Our target is a HepT-like domain-containing protein from Cyanobacteriota, possibly just one domain of it: MDSADLALLKADVNAQRTTIDRIFEMLESRALDLSDQSSAEKLESLAYQLHNLYGAVEDLFKVIATYFESNISDSAQWHSRLLQRMTQAVEGVRPAVISQDSYLRLNSLRAFRHFFHHAYGVEIDYAQLTSNLEQARSLKARLDSDLNTFLRALEDD

We start from this 88-residue minibinder with three helices: MSEEQRAFLEELRPIYKPLWARFYALFEAVLALLRIKDALGGRASEAFEEFLASLVREANEVEEEAEKIEALVEEQGLTEEEKKEFYQ

Backbone model:
């Protein structure tokens, strides 16, 4: 990757990170005073923001894949493989983008979204929502550290 | 809907919901193990990590099976009412 392509990649990645940071801020704002007494509408609003968080991170990975991979697929299998591929260094192409810890957190957020896509009329489980909110919170610093390591590794190569 | 479509969907329907029930059970186990992993602060054994990875892999496989059935249902060109009946 030449220096112009690297500069463009960094700009695109950092733009997506700004979007992701904004979603983290909205998530914390919406989570204020969350309790087991919270309305169904509040729980649904938070679940939607967790869905948006995962989607924004997936978009970041698609940006990275565009710079390093020639084929992009929208199949469910491609989406699962995309997340897993980001944990793997591709020899002679790119370093790993994320750690296993970020992967586990992101995979749980990906799995959580299925409650809304595959079950008609299912109410949001407060315990599952709060557990996934905790995973999102623990993800933030891990993801930032992983992305900084990834970009730094590209500079050394 | 044709008689052939109805018979096909009736074969799929009893398989479909148990897949999502299994997925949700595996997902709950994964979330519990992630909380335990966080509490361990980096001291999780190799056996613990392997077990967590195996549950994640199994959950992903069950998800793929459920999504294959969804794709087959989508191929039938059903009305929204017919889809609601299948997924109920």
């Amino acid at each position: 990757m030449d220096s112009a392509d690297l500069a463009l990649l960094k700009a695109d990645v950092n733009a997506q990170r700004t979007t992701i940071d904004r979603i983290f801020e909205m998530l914390e704002s919406r989570a204020l005073d969350l309790s087991d007494q919270s309305s169904a509408e509040k729980l649904e609003s938070l679940a939607y923001q967790l869905h948006n968080l995962y989607g924004a991170v997936e978009d970041l990975f698609k940006v990275i894949a565009t710079y390093f991979e020639s084929n992009i697929s929208d199949s469910a299998q491609w989406h699962s493989r995309l997340l897993q591929r980001m944990t793997q260094a591709v020899e002679g192409v790119r370093p790993a983008v994320i750690s296993q810890d970020s992967y586990l957190r992101l995979n749980s957020l990906r799995a959580f979204r299925h409650f809304f896509h595959h079950a008609y009329g299912v109410e949001i489980d407060y315990a599952q929502l709060t557990s996934n909110l905790e995973q999102a919170r623990s993800l933030k610093a891990r993801l930032d550290s992983d992305l900084n390591t990834f970009l730094r590794a590209l500079e050394d190569d | 809907m044709s008689e052939e479509q109805r018979a096909f969907l009736e074969e799929l329907r009893p398989i479909y919901k148990p897949l999502w029930a299994r997925f949700y059970a595996l997902f709950e186990a994964v979330l519990a193990l992630l909380r335990i992993k966080d509490a361990l602060g980096g001291r999780a054994s190799e056996a613990f990590e392997e077990f967590l990875a195996s549950l994640v892999r199994e959950a992903n496989e069950v998800e793929e099976e459920a999504e294959k059935i969804e794709a087959l249902v989508e191929e039938q060109g059903l009305t929204e009412e017919e889809k609601k009946e299948f997924y109920q």

The site is mostly helical. One stretch of the target runs from Asp101 to Phe115, another from Gln128 to Arg142, and the loop between them contributes residues including His118, Tyr120 and Asp125. Throughout, residues numbered above 100 belong to the target and the others to the binder.

No binding was measured; every structure and outcome here is a computed prediction. In each round, a script makes replacements in the best design so far, which we call the reference.

## Round 1: Y16N/F27Y

We begin in the binder's first helix, where Tyr16 grazes the target's His118 and Phe27 rests against Ser108 and Ala111. Compared with the reference, the binder carrying Y16N/F27Y shows essentially no change in predicted affinity, so we keep the starting design.

Asn16 finds no lasting partner. Tyr27 retains the packing and adds hydrogen bonds to Asn107 and the nearby backbone. Those bonds may be worth little, or the other replacement may offset them.

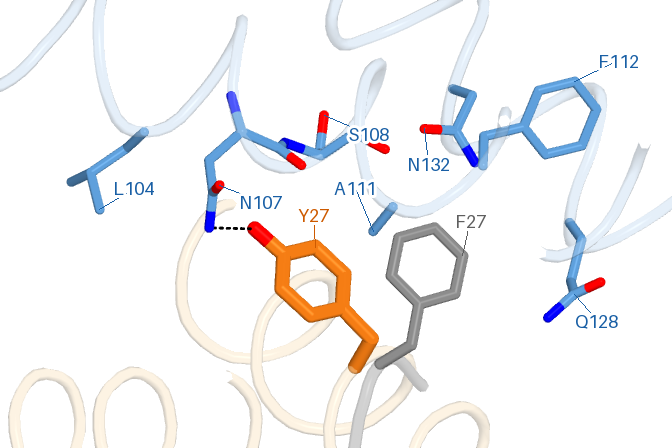
F27Y near the target's Asn107, Ser108 and Ala111, with the old side chain gray, the new one orange and target residues blue. In every panel, a dashed line is a polar contact in that particular model; only those that persist from model to model count as bonds in the text.

## Round 2: F27I

Now Phe27, lying on Ser108 and Ala111, becomes a branched aliphatic residue. The F27I variant roughly keeps its predicted affinity, and the reference stands.

Ile27 touches only Ala111, while the binder's Leu31 takes up Ser108. Apparently this spot does not need an aromatic ring.

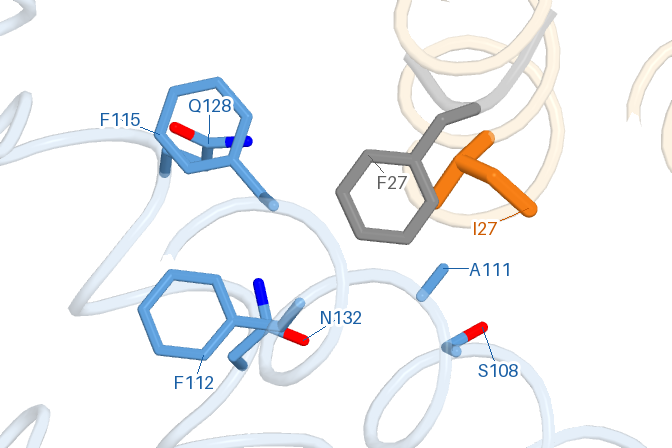
F27I beside the target's Ser108, Ala111 and Phe112.

## Round 3: F27E

Next we swap that same ring on Ser108 and Ala111 for an acid. With F27E, predicted affinity increases, and this becomes the reference.

Glu27 simply packs against Ala111. Elsewhere, the binder's Leu31 meets Ser131 and its Asn60 gains a hydrogen bond to Asn107. A flexible, polar side chain may let the helices settle differently, but Glu27's own contacts don't explain the gain.

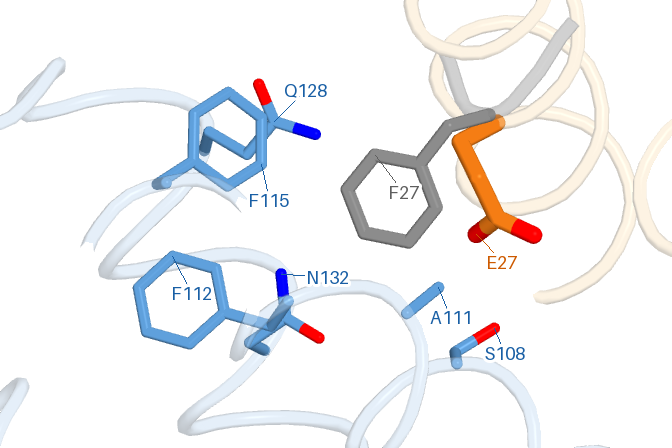
F27E with the target's Ser108, Ala111, Gln128 and Asn132.

## Round 4: E63M

In the second helix, Glu63 forms a salt bridge with the target's Arg110, and both packs against and hydrogen-bonds to His114. As for E63M, the modelled binder ends up binding far worse, and we drop it.

Met63 lies against Arg110 and Ala111. Methionine has similar reach but no charge, so losing the two polar links is the likely cost.

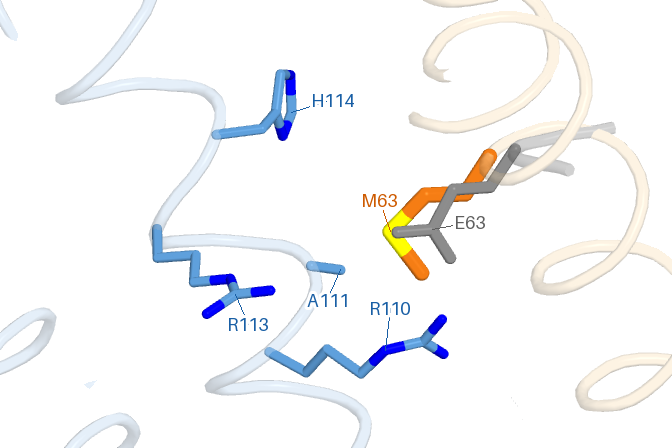
E63M among the target's Arg110, Ala111 and His114.

## Round 5: L52F/E63S

Two second-helix residues change here: Leu52, which just brushes the target's Leu104, and Glu63, the partner of Arg110 and His114. For L52F/E63S, we'd expect binding to be much weaker than the reference's, so neither is kept.

The prediction finds no reliable placement for the binder. Serine is short and uncharged, which fits the previous round, though the added bulk at 52 could also be responsible.

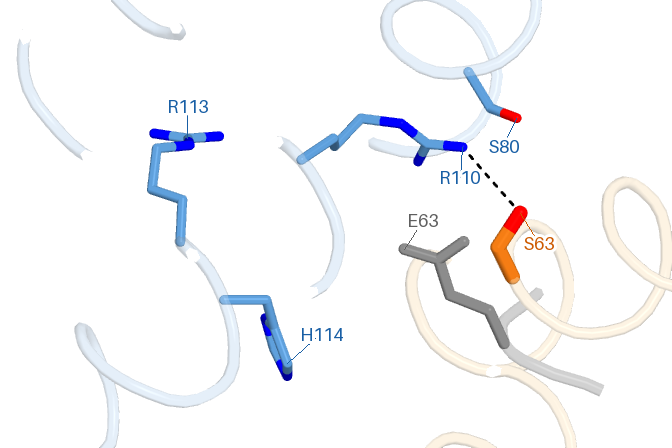
E63S near the target's Arg110, Arg113 and His114.

## Round 6: F23L/L31N

Back in the first helix, Phe23 packs against the target's Ala111 and His114, and Leu31 against Ser131 and Asn132. Relative to the reference, F23L/L31N is predicted to bind better, and we carry both forward.

Leu23 sits on His114 and Phe115. Asn31 hydrogen-bonds to Ser108 and Ser131 and leans on Gln135, while the binder's Tyr24 gains a hydrogen bond to Asp125. An amide plausibly suits two serine hydroxyls better than leucine does, but we can't divide the credit between the replacements.

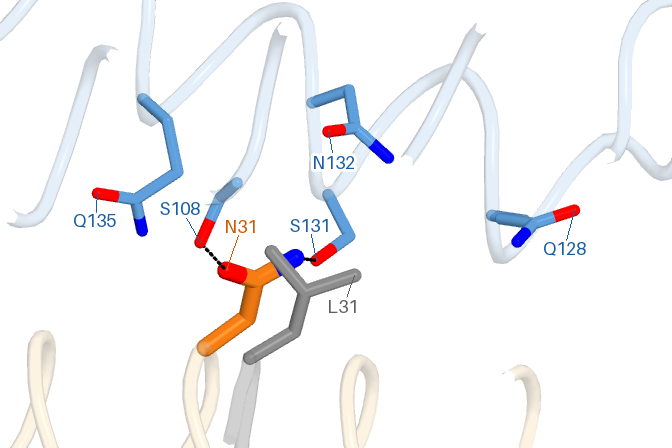
L31N with the target's Ser108, Ser131 and Gln135.

## Round 7: Y24F

The binder's Tyr24 touches Phe115, Asp125 and Gln128, and hydrogen-bonds to Asp125. We remove just its hydroxyl. Against the reference, the binder carrying Y24F shows a loss of predicted affinity, so tyrosine stays.

Phe24 keeps the same packing partners but loses the hydrogen bond, and the binder's Glu28 now sits near the like-charged Asp125. The hydroxyl therefore seems to matter beyond the ring's packing.

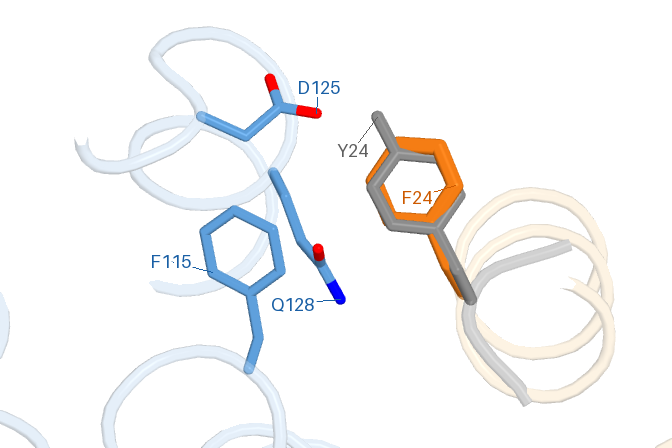
Y24F against the target's Phe115, Asp125 and Gln128.

## Round 8: E27A/L52A

In the reference, Glu27 hydrogen-bonds to the target's Ser108 and packs on Ala111, while Leu52 skims Leu104. The E27A/L52A variant is predicted to hold about the same affinity, and the reference is unchanged.

Both alanines make only glancing contact. This tempers round 3: perhaps shedding a large hydrophobic group at 27 matters more than adding a charge.

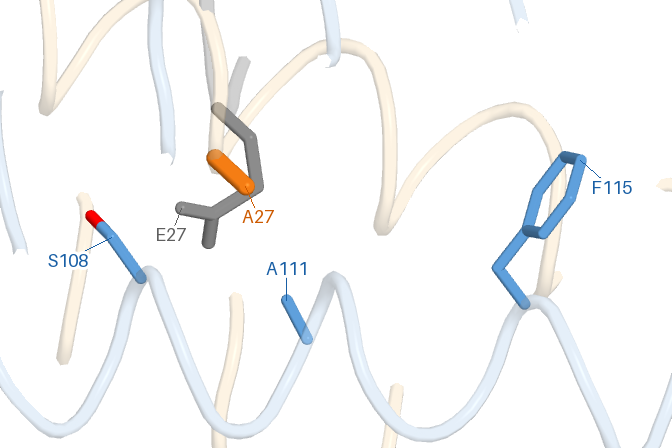
E27A near the target's Ser108, Ala111 and Phe115.

## Round 9: N60H/K84L

Asn60, in the second helix, hydrogen-bonds to the target's Tyr103, Asn107 and Arg110. Lys84, in the third, lies against Tyr120. With N60H/K84L, predicted affinity falls far below the reference's, and we discard the pair.

No trustworthy complex emerges. A histidine ring may not fit where a compact amide both donates and accepts hydrogen bonds, although K84L could contribute.

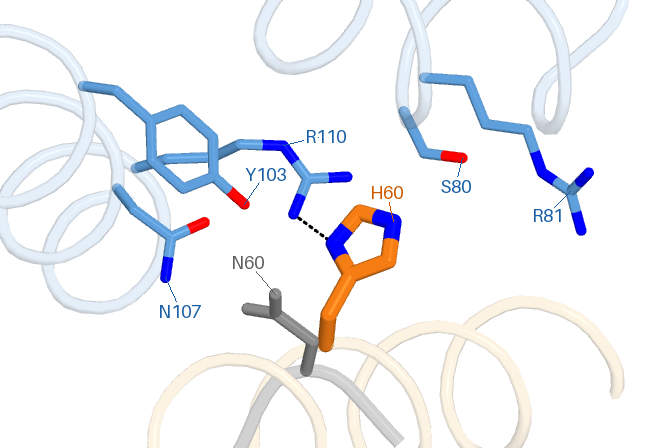
N60H among the target's Tyr103, Asn107 and Arg110.

## Round 10: A66M/K83L

Ala66, in the second helix, has no consistent target contact, and Lys83, in the third, packs against Tyr120. As for A66M/K83L, the binder ends up binding better in the prediction, giving us a new reference.

Met66 reaches the target's His114, whereas Leu83 has no stable partner. The binder's Glu27 also shifts to touch Phe112 and hydrogen-bond to Gln128. Extra packing around His114 is a reasonable explanation, but neither replacement is tested alone.

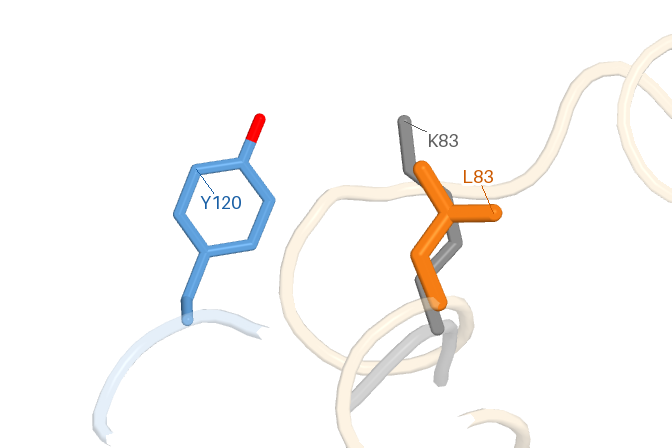
K83L near the target's Tyr120.

## Round 11: N31V/L52F

Asn31 links the target's Ser108 and Ser131 and touches Gln135; Leu52 sits at the fringe of Leu104. For N31V/L52F, we'd expect far weaker binding than the reference's, and we set it aside.

The binder docks differently, with Val31 on Phe115 and Phe52 on Ala111. Valine's inability to hydrogen-bond to the serines, the bulk at 52, or both may dislodge it.

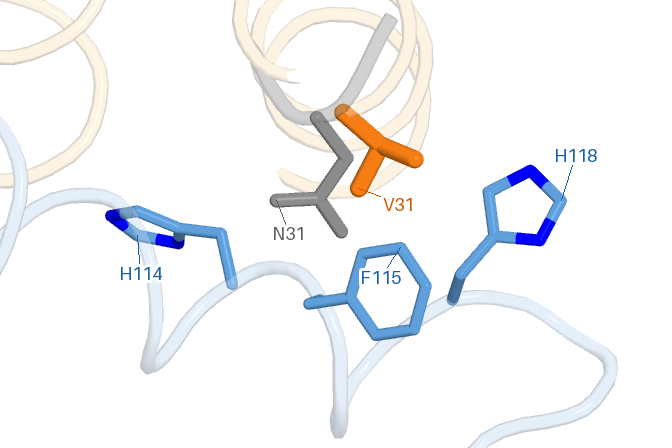
N31V with the target's His114, Phe115 and His118, the two designs overlaid.

## Round 12: L34F/N60F

Leu34, in the first helix, nestles against the target's Leu104, Arg105 and Gln135, while Asn60 bonds to Tyr103, Asn107 and Arg110. Relative to the reference, L34F/N60F is predicted to bind far worse, so it goes no further.

The binder's position becomes too uncertain to read contacts. Phenylalanine cannot reproduce Asn60's hydrogen bonds, and either new ring might crowd the interface.

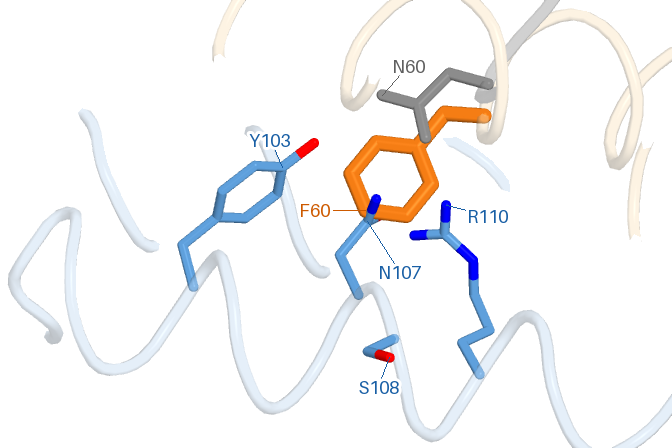
L34F/N60F at position 60, near the target's Tyr103, Asn107 and Arg110, the two designs overlaid.

## Round 13: L52Y/E67Q

Along the second helix, Leu52 lightly touches the target's Leu104 and Glu67 packs against His114. Compared with the reference, the binder carrying L52Y/E67Q shows a large loss of predicted affinity, and we keep neither.

We get no dependable docking. Every variant with an aromatic at 52 fares badly, while the one with alanine holds steady, suggesting limited room there. Each carries a second replacement, though, and losing Glu67's charge may matter too.

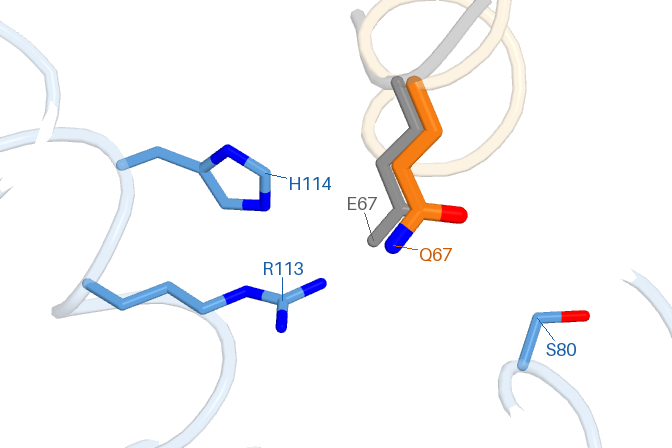
E67Q near the target's Arg113 and His114, the two designs overlaid.

## Round 14: D38Y

Asp38, late in the first helix, forms salt bridges with the target's Arg105 and Arg142. The D38Y variant loses a great deal of predicted affinity, so aspartate stays.

The model cannot place this binder with confidence. A small acid suits a pair of arginines, and a bulky, neutral tyrosine probably removes an important anchor.

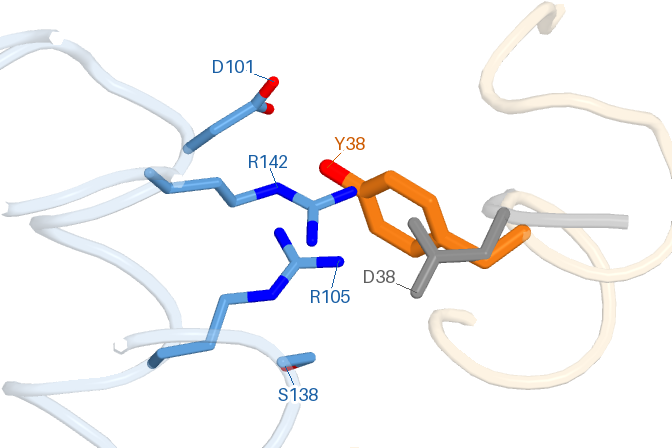
D38Y beside the target's Arg105 and Arg142, the two designs overlaid.

## Round 15: M66N/Y87N

Met66 rests on the target's His114, and Tyr87, in the third helix, on His118. With M66N/Y87N, predicted affinity decreases, and the reference stands.

Asn66 hydrogen-bonds to Tyr120, and Asn87 to the backbone of Ala119. Meanwhile the binder's Leu23 loses Ala111, and its Glu27 loses Ser108 and Phe112. New bonds to the loop apparently don't repay the contacts surrendered elsewhere.

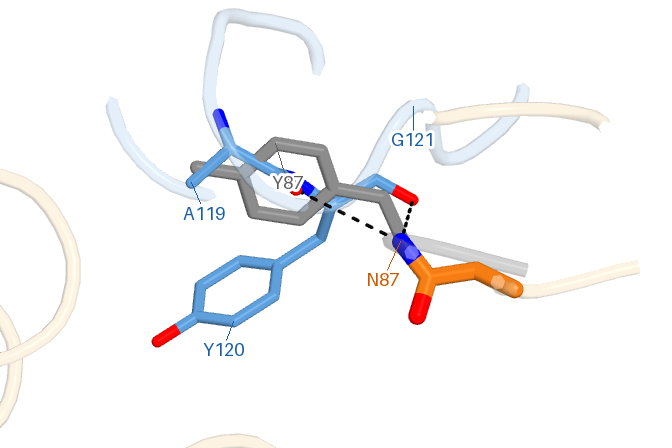
Y87N near the target's Ala119 and Tyr120, the two designs overlaid.

## Round 16: E70R/K84R

Glu70, in the second helix, hydrogen-bonds to the target's His114, and Lys84 packs against Tyr120. As for E70R/K84R, the modelled binder ends up binding worse, and we leave the reference as it is.

Arg84 still lies on Tyr120, but Arg70 only grazes His114, His117 and Tyr120. Although the binder's Glu67 picks up a hydrogen bond to His114, the charge reversal at 70 is the likelier cause. The pairing prevents certainty.

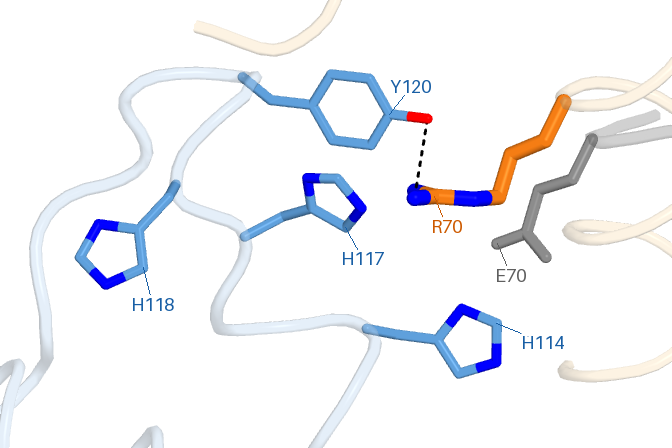
E70R near the target's His114, His117 and Tyr120.

## What this target wants

Our best design comes from round 10 and carries F23L/F27E/L31N/A66M/K83L. It has a confidently modelled interface and is predicted to bind far better than the start.

Here is its sequence: MSEEQRAFLEELRPIYKPLWARLYALEEAVNALLRIKDALGGRASEAFEEFLASLVREANEVEEEMEKIEALVEEQGLTEEELKEFYQ

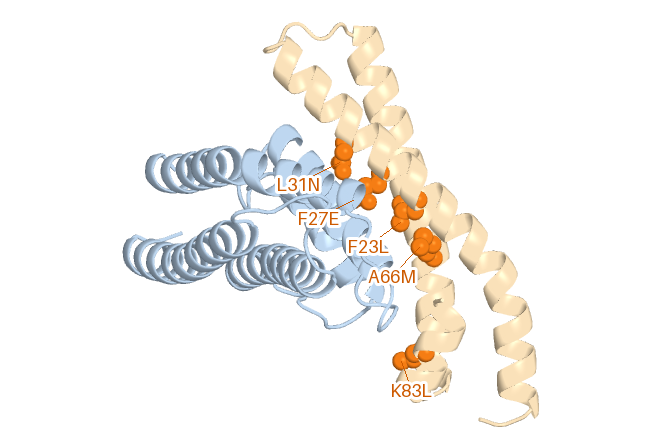
The whole final complex, with the target pale blue, the binder pale orange and side chains that differ from the start as orange spheres.

The predictions favor polar side chains matched to specific partners. Single replacements give the clearest evidence: keep the binder's Asp38 between the target's Arg105 and Arg142, Glu63 against Arg110 and His114, and the hydroxyl of Tyr24 at Asp125.

Paired replacements, less decisively, favor small amides at binder positions 31 and 60, facing the target's Ser108 and Ser131, and its Tyr103, Asn107 and Arg110, respectively. They also support leucines at 23 and 34, and methionine at 66 with acids at 67 and 70 around His114. Position 27 is forgiving: glutamate improves on phenylalanine, but alanine may serve as well.

The predictions argue against aromatic rings at 38 and, more tentatively, at 52 and 60, and against a positive charge at 70. Above all, they discourage trading this interface's salt bridges and hydrogen bonds for hydrophobic bulk.